# Fitting a nanobody to a DUF1543 domain-containing protein

A surface that mixes charged and oily side chains poses a chemical problem: a binder must cover the nonpolar groups without stranding charges away from water or a partner. The target here, a DUF1543 domain-containing protein from Chlamydiota, presents such a surface across its helices, strands and loops.

Target sequence: MDKKLFAVYLGGRAERCNIELHDVVFVIGESLKSTYEHLRKKWFGSLKNLHIDAYIHLQHVDGYEIHLSKDRMLQEDSAKKLYFINLGAYKGTDFMEYHQNVFYVSSSSAEAIKRAKSELCAGMDQVHKDDAILIKKASHSIDYDVDDIFELAQVDEYYISLKMCPDISNSIPVPKYIKLS

Starting nanobody: QVKLEESGGGLVQAGGSLRLSCAASERTFGINAMAWFRQAPGAEREFVAVIRGYDDDTYYADSVKGRFTISRDNAKVTVYLQMNNLKREDTAVYFCAVRGLGVYGGFIYYYYYWGQGTQVTVSS

Folding the sequences together gives this model.
């Protein structure tokens, strides 16, 4: 029975919000569709207009294959851990905060944070052409802030373990609007 | 855009050594994995070795473990494969591959680049 780990970007509303809210939740099932009831239970707000905006079948991260087991003993002695990182940045005078979500395999949260900030800086250089001096100074003088980081060691009753595999590809997000309401 | 150039292949006697190099033709932000694959005549391409990310973690196919060493320079734009104690079954075209990272429209994209290959021939 092949269980799959999904990261799901949910959108919806809660009481007294003026704009739509979003959260990343983690669920396990044989397919994305088999997780819909669990997604509704994990959502913190109203079920009305609840939807998926994107999802990832987390299968490969950084040359590691993700394995799920109800047996915690299979998770032991790993120097590498799976991290989820949410980062925020500001861009010019835009009235919003921009966020990046990444999954890394790393030996520590400190190393994962350092890597995330380094890789985001490389990407932000493309945005400099129109507001180059301001964004460049903000990128160097106001570092990206890590809003959230945590290790994905367990989701529900499943423990996550990592096995090195001969692959350089990563699981990628699938942007797809799916009503859950 | 990014072009990978392999070098260091050639003819070598069994038991000998070769060192392959692979360099990117231009600066690429966010390179976080570099690997070698090989393809013998009439066979499918197979994984040889990978060096990953900012921690330089390595992984090898069982057939080359202990004989081959993957490494990269301090600038992390050139990858090497040191091949020792070469055997006839190591004869193949060796391909360099890299994974880069970019951000576009707020999304993270992985970019994959492959070299043209360099021939390694091991004679008895």
């Amino acid at each position: 029975m092949d269980k799959k780990l999904f990261a799901v970007y949910l959108g919806g509303r809660a009481e007294r919000c003026n704009i739509e809210l979003h959260d990343v939740v983690f669920v396990i099932g044989e397919s994305l569709k088999s997780t819909y009831e669990h997604l509704r239970k994990k959502w913190f707000g109203s079920l009305k207009n609840l939807h998926i905006d994107a999802y990832i079948h987390l299968q490969h991260v950084d040359g590691y294959e993700i394995h799920l087991s109800k047996d915690r003993m299979l998770q032991e002695d790993s120097a590498k851990k799976l991290y989820f990182i949410n980062l925020g940045a500001y861009k010019g005078t835009d009235f919003m905060e921009y966020h990046q979500n990444v999954f890394y395999v790393s030996s520590s949260s400190a190393e994962a944070i350092k890597r995330a900030k380094s890789e985001l800086c490389a990407g932000m250089d493309q945005v400099h052409k129109d507001d180059a001096i301001l964004i460049k100074k903000a990128s160097h003088s106001i570092d990206y802030d890590v809003d959230d980081i945590f290790e994905l060691a367990q989701v529900d009753e499943y423990y996550i373990s990592l096995k090195m595999c001969p692959d350089i590809s990563n699981s990628i997000p699938v942007p797809k609007y799916i009503k859950l309401s | 855009q990014v072009k990978l150039e392999e070098s260091g292949g050639g003819l070598v006697q069994a038991g000998g050594s070769l060192r392959l190099s692979c360099a990117a033709s231009e600066r690429t932000f966010g390179i976080n994995a570099m690997a070698w694959f090989r393809q013998a005549p009439g066979a499918e391409r197979e994984f040889v070795a990978v060096i990953r990310g900012y921690d330089d973690d390595t992984y090898y196919a069982d057939s080359v473990k202990g004989r081959f060493t993957i490494s990269r320079d301090n600038a992390k734009v050139t990858v090497y494969l040191q091949m020792n104690n070469l055997k006839r079954e190591d004869t193949a075209v060796y391909f360099c591959a890299v994974r880069g990272l970019g951000v576009y429209g707020g999304f993270i994209y992985y970019y994959y680049y492959w070299g043209q290959g360099t021939q390694v021939t091991v004679s008895s």

Every structure and outcome below is a computational prediction, untested in the laboratory. Each design is built from and compared with the reference, the best design so far. The starting nanobody is the first reference, and it has no reliable pose on the target.

## G to N at position 30, Y to F at position 54, D to S at position 57

The predicted effect is negative. These mutations in the binding loops CDR1 and CDR2 remove a flexible glycine, a hydroxyl and a charge, but without a reliable pose, contacts cannot explain the result.

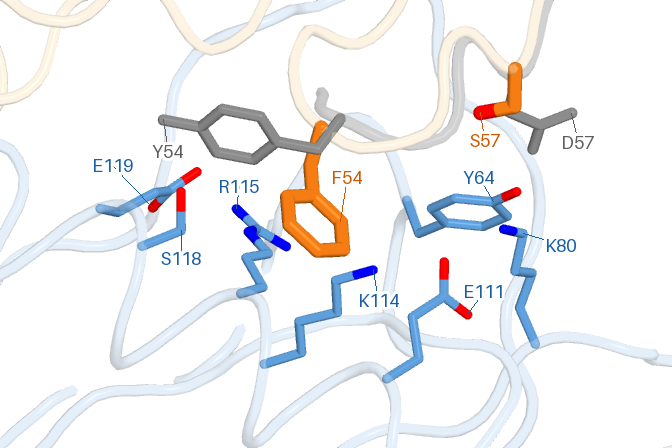
Y to F at position 54 and D to S at position 57, with old side chains gray, new ones orange, and target residues including Y64, K80 and R115 blue. In every panel, a dashed line is a polar contact in that particular model; the discussion ignores those that don't recur across predictions.

## F to W at position 29, R to K at position 52, R to V at position 99

This combination has a negative predicted effect. Enlarging a CDR1 ring and replacing arginines in CDR2 and CDR3 leaves the nanobody's placement uncertain.

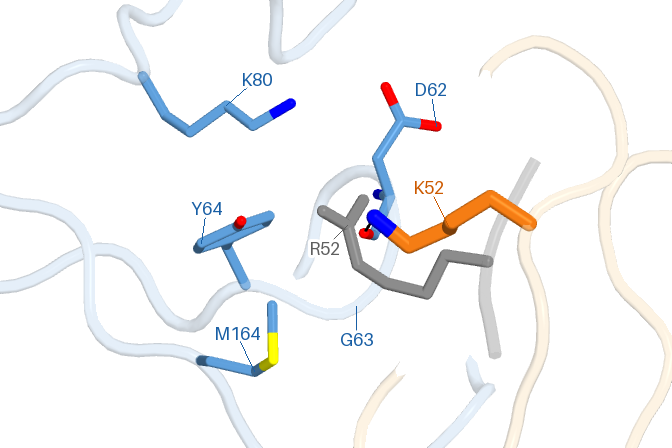
R to K at position 52, with target D62, Y64 and M164.

## Y to M at position 59, G to Q at position 106, Y to M at position 112

The prediction is again negative. Flexible methionines replace rings in CDR2 and CDR3, and a CDR3 glycine gains a polar side chain, yet no convincing pose emerges.

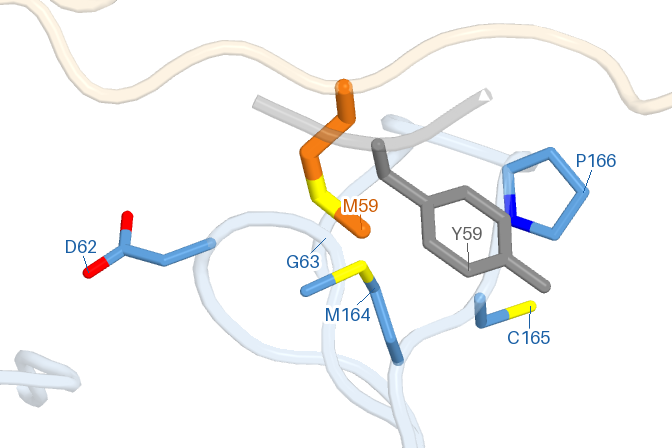
Y to M at position 59, with target M164, C165 and P166.

## D to E at position 57, R to L at position 99

Together these mutations have a negative predicted effect. A longer CDR2 acid and an uncharged CDR3 side chain do not settle the pose, so the starting nanobody remains the reference.

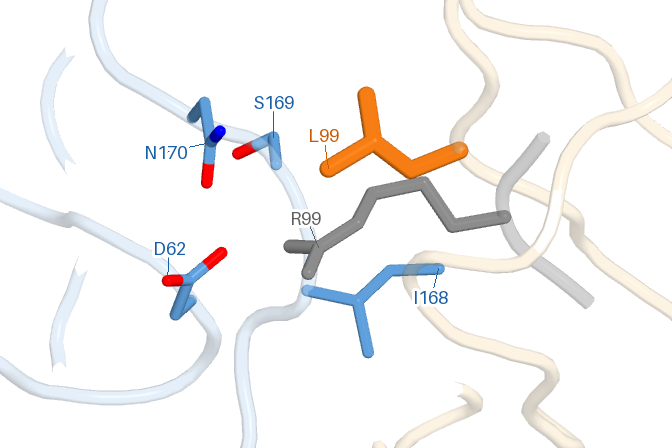
R to L at position 99, with target D62, I168 and N170.

## F to S at position 29, A to L at position 33, Y to K at position 111

The predicted effect is strongly positive, and this design becomes the reference. The nanobody now adopts a defined pose, with L33 in CDR1 resting against target D62, G63 and I168. Binder S29 only grazes target A122 and G123, while K111 in CDR3 brushes target I133.

Leucine offers more nonpolar surface than alanine and may anchor the loop. Removing the two aromatic rings could also matter, so no single mutation earns the credit.

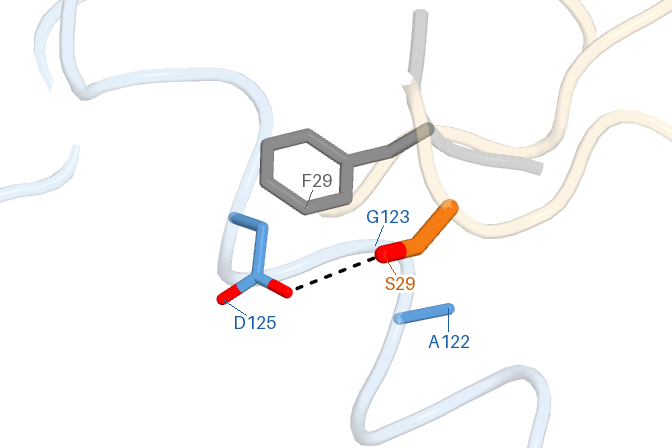
F to S at position 29, with target A122, G123 and D125.

## S to V at position 29, L to Y at position 33, R to W at position 52

Here the predicted effect is strongly negative, and the defined pose disappears. In the reference, binder R52 forms a salt bridge with target D62, hydrogen-bonds to the backbone of D62 and V105, and lies against Y64 and M164. Tryptophan cannot reproduce that charged network, and tyrosine may be too bulky for the space that binder L33 fills.

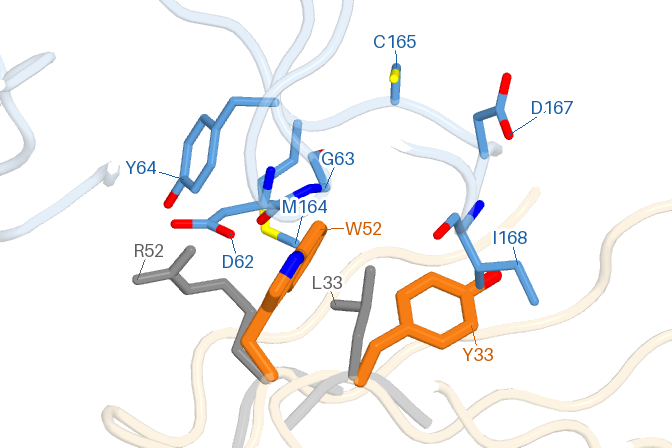
R to W at position 52 and L to Y at position 33, overlaid on the reference pose with target D62, Y64 and I168.

## D to E at position 57, Y to L at position 104

This pair has a strongly negative predicted effect. Like the aspartate before it, binder E57 hydrogen-bonds to target Y64 and pairs with K80. Neither side chain at binder position 104 makes a lasting contact. Elsewhere, binder Y54 loses its hydrogen bonds to target R115 and E119. The longer acid might disturb CDR2, but the contacts offer no clear explanation.

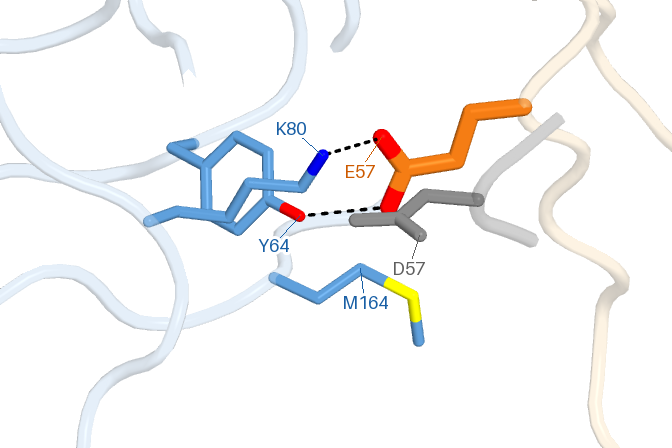
D to E at position 57, with target Y64, K80 and M164.

## L to W at position 33, R to V at position 52, Y to K at position 110

The prediction is strongly negative, with no reliable pose. Valine cannot supply arginine's salt bridge to target D62, tryptophan may crowd target G63 and I168, and lysine removes the CDR3 ring that rests on target N170. Any of these could contribute.

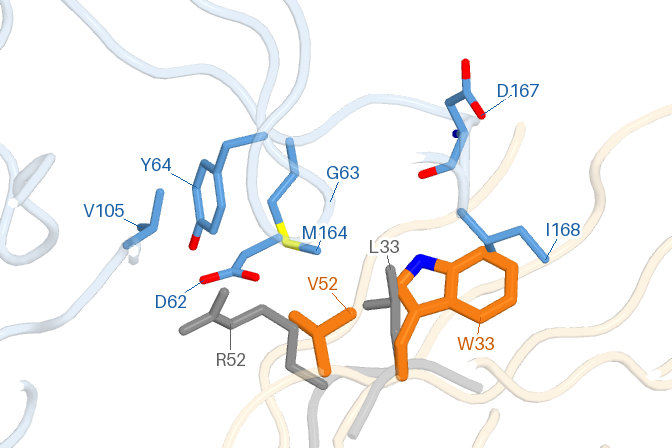
R to V at position 52 and L to W at position 33, overlaid on the reference pose with target D62, V105 and I168.

## S to R at position 29, D to K at position 55, Y to S at position 112

A large negative effect is predicted, and the placement becomes uncertain. Binder D55 pairs with target K80 in the reference, so reversing its charge probably introduces repulsion. Serine also lacks the reach of binder Y112, which covers target I168 and S169 and hydrogen-bonds to the N170 backbone.

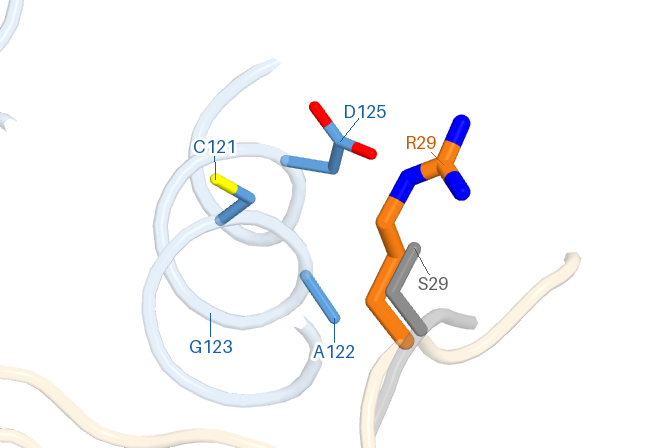
S to R at position 29, overlaid on the reference pose with target A122, G123 and D125.

## R to L at position 99, L to K at position 101, Y to L at position 104

The predicted effect is positive, and all three CDR3 mutations pass into the reference. Binder R99 pairs with target D62 but sits near the like charge of R115, whereas L99 lies against target I168 and N170. At binder position 101, a leucine pressed against target E119 gives way to a lysine that forms a salt bridge with it and hydrogen-bonds to target Y104. The binder's own L104 now reaches target I135.

The pose shifts, and binder Y54 loses its hydrogen bonds to target R115 and E119 while gaining contact with E111. Better matching of charged and oily groups plausibly explains the gain. Both new leucines also appear in earlier unfavorable designs, so their value may depend on the accompanying mutations.

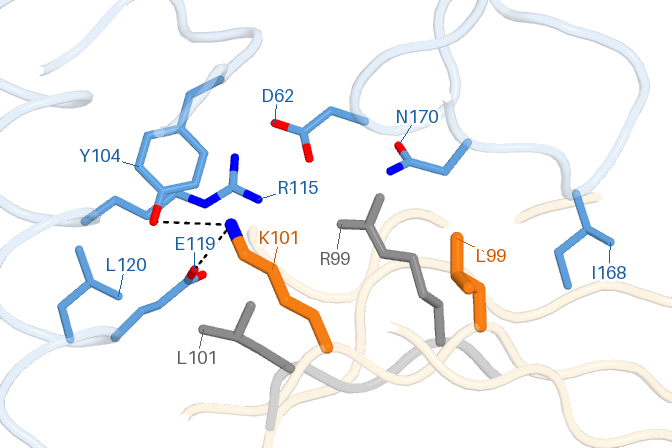
R to L at position 99 and L to K at position 101, with target Y104, E119, I168 and N170.

## L to D at position 99, G to A at position 105

This design's predicted effect is strongly negative. Binder D99 loses target I168 and only skims N170, while A105 gives up glycine's faint contacts. The pose moves, and binder L33 and A97 also part from target I168. A charge beside that nonpolar side chain is probably costly.

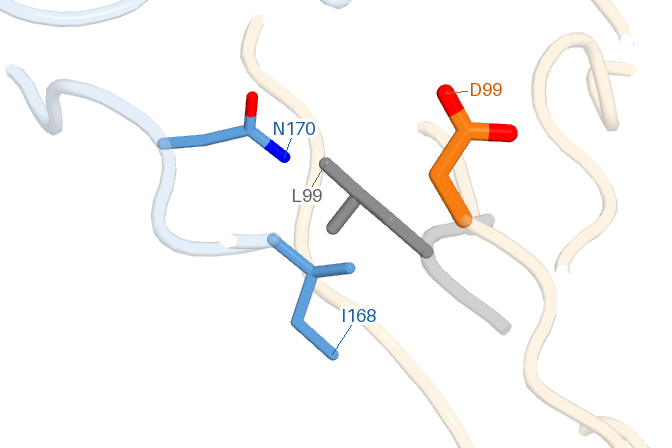
L to D at position 99, with target I168 and N170.

## Y to P at position 59, A to L at position 97

The computed effect is strongly negative, leaving no dependable pose. Proline removes the ring lying on target M164 and P166 and may distort the binder's backbone. Binder A97 already touches target I168, so leucine may not fit there.

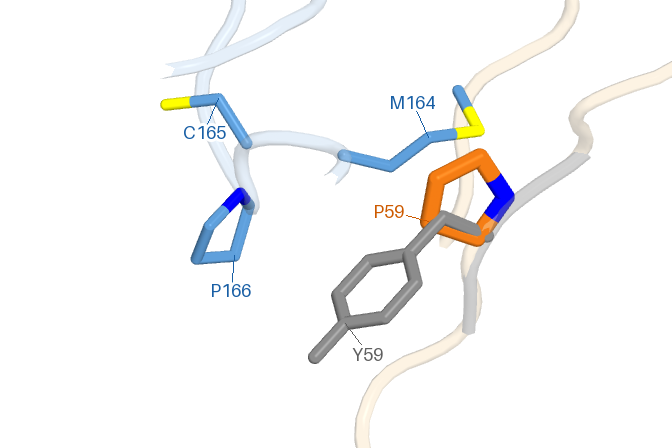
Y to P at position 59, overlaid on the reference pose with target M164, C165 and P166.

## L to E at position 99, V to A at position 103, Y to W at position 112

These CDR3 mutations have a negative predicted effect. Binder E99 hardly reaches target N170, and A103 loses valine's contact with target L120. Binder W112 finds contacts with target D167, I168 and N170, but the pose shifts and binder L33 and A97 leave I168. As with aspartate, an acid at position 99 seems poorly matched to this patch.

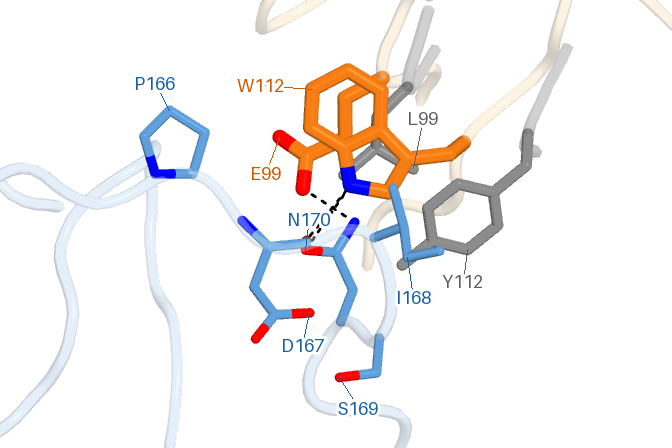
Y to W at position 112 and L to E at position 99, with target D167, I168 and N170.

## L to E at position 33, R to N at position 52, Y to F at position 112

The predicted effect is large and negative, and the pose is no longer reliable. The design puts an acid near target D62 while removing the arginine that pairs with it, a likely source of repulsion. Phenylalanine also lacks tyrosine's hydroxyl, the probable link to the target's N170 backbone.

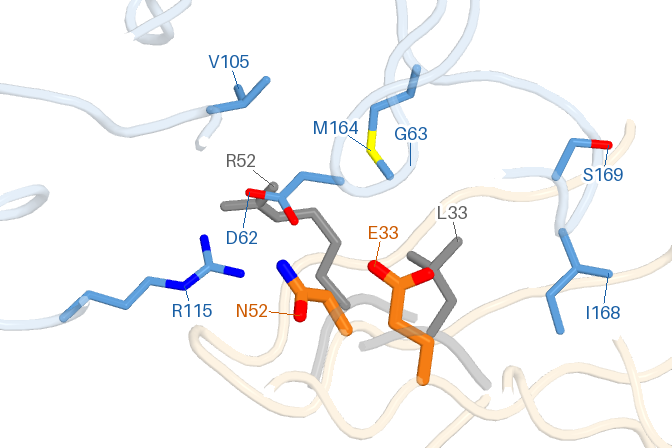
R to N at position 52 and L to E at position 33, overlaid on the reference pose with target D62, V105 and I168.

## Y to I at position 59, F to V at position 107

A positive effect is predicted, making this the new reference. Binder I59 keeps tyrosine's contact with target M164 but lets go of P166. In CDR3, V107 merely brushes target Q100, as phenylalanine does. Binder Y112 gains a hydrogen bond to the backbone of target I168, while binder F37 and A97 lose contact with that residue. Smaller branched side chains appear sufficient, though these mixed changes do not clearly explain the gain.

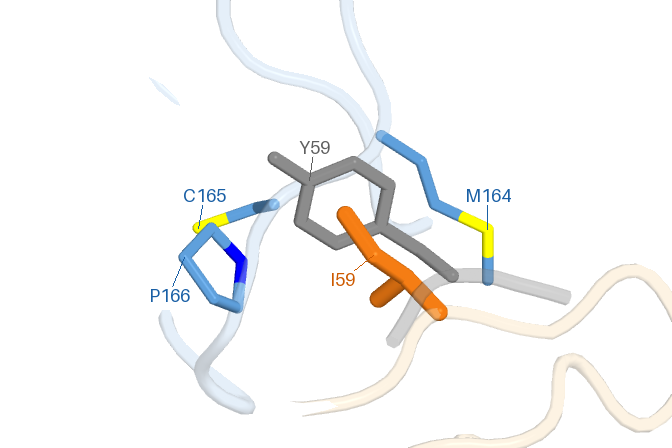
Y to I at position 59, with target M164, C165 and P166.

## N to S at position 32, Y to W at position 112

The predicted effect is strongly negative. In CDR1, S32 gains a hydrogen bond to target D62 where asparagine has no stable contact. Binder W112 holds on to target I168 but loses the bond to the N170 backbone. As the pose shifts, binder R52 loses its salt bridge to target D62, and binder L33 leaves target I168. Those losses probably outweigh the new contacts.

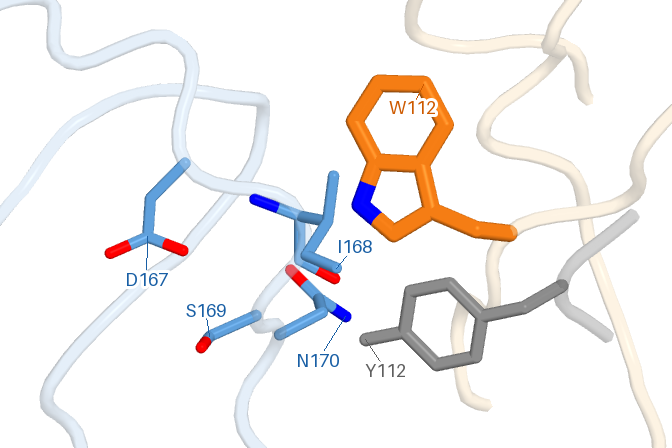
Y to W at position 112, with target D167, I168, S169 and N170.

## What this target wants from a binder

The best design carries S29, L33, I59, L99, K101, L104, V107 and K111. Their combined predicted effect is strongly positive relative to the start, although confidence in the modelled interface is only moderate.

Final sequence: QVKLEESGGGLVQAGGSLRLSCAASERTSGINLMAWFRQAPGAEREFVAVIRGYDDDTIYADSVKGRFTISRDNAKVTVYLQMNNLKREDTAVYFCAVLGKGVLGGVIYYKYYWGQGTQVTVSS

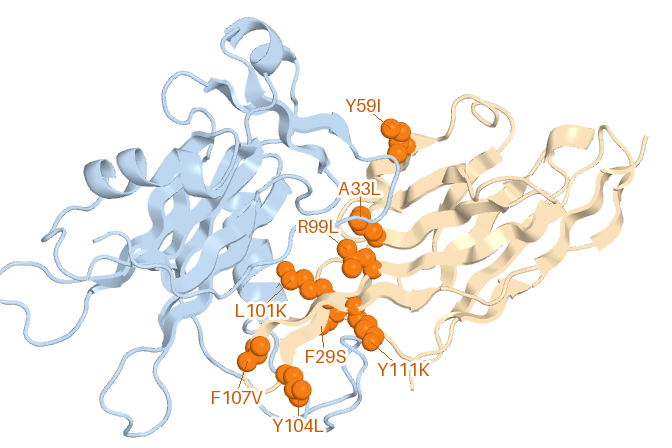
The whole final complex, with the target pale blue, the binder pale orange and side chains that differ from the start as orange spheres.

The predictions favor nonpolar cover along the target loop from M164 to N170. Binder L33, I59 and L99 supply medium-sized aliphatic side chains, supported by the rings of F37, F47, Y110 and W114. Tyrosine at binder position 112 adds both packing and hydrogen bonds to that loop's backbone, while binder V103 and I108 cover target L120.

Around these patches, the predictions favor complementary charges: arginine at binder position 52 for target D62, aspartates at 55 and 57 for target K80, and lysine at 101 for target E119.

They disfavor designs that replace binder R52 or Y112, reverse the charge at 55, lengthen the acid at 57, or introduce acids at 33 or 99, large rings at 33 or proline at 59. Because every design changes several residues at once, each of these preferences remains an inference.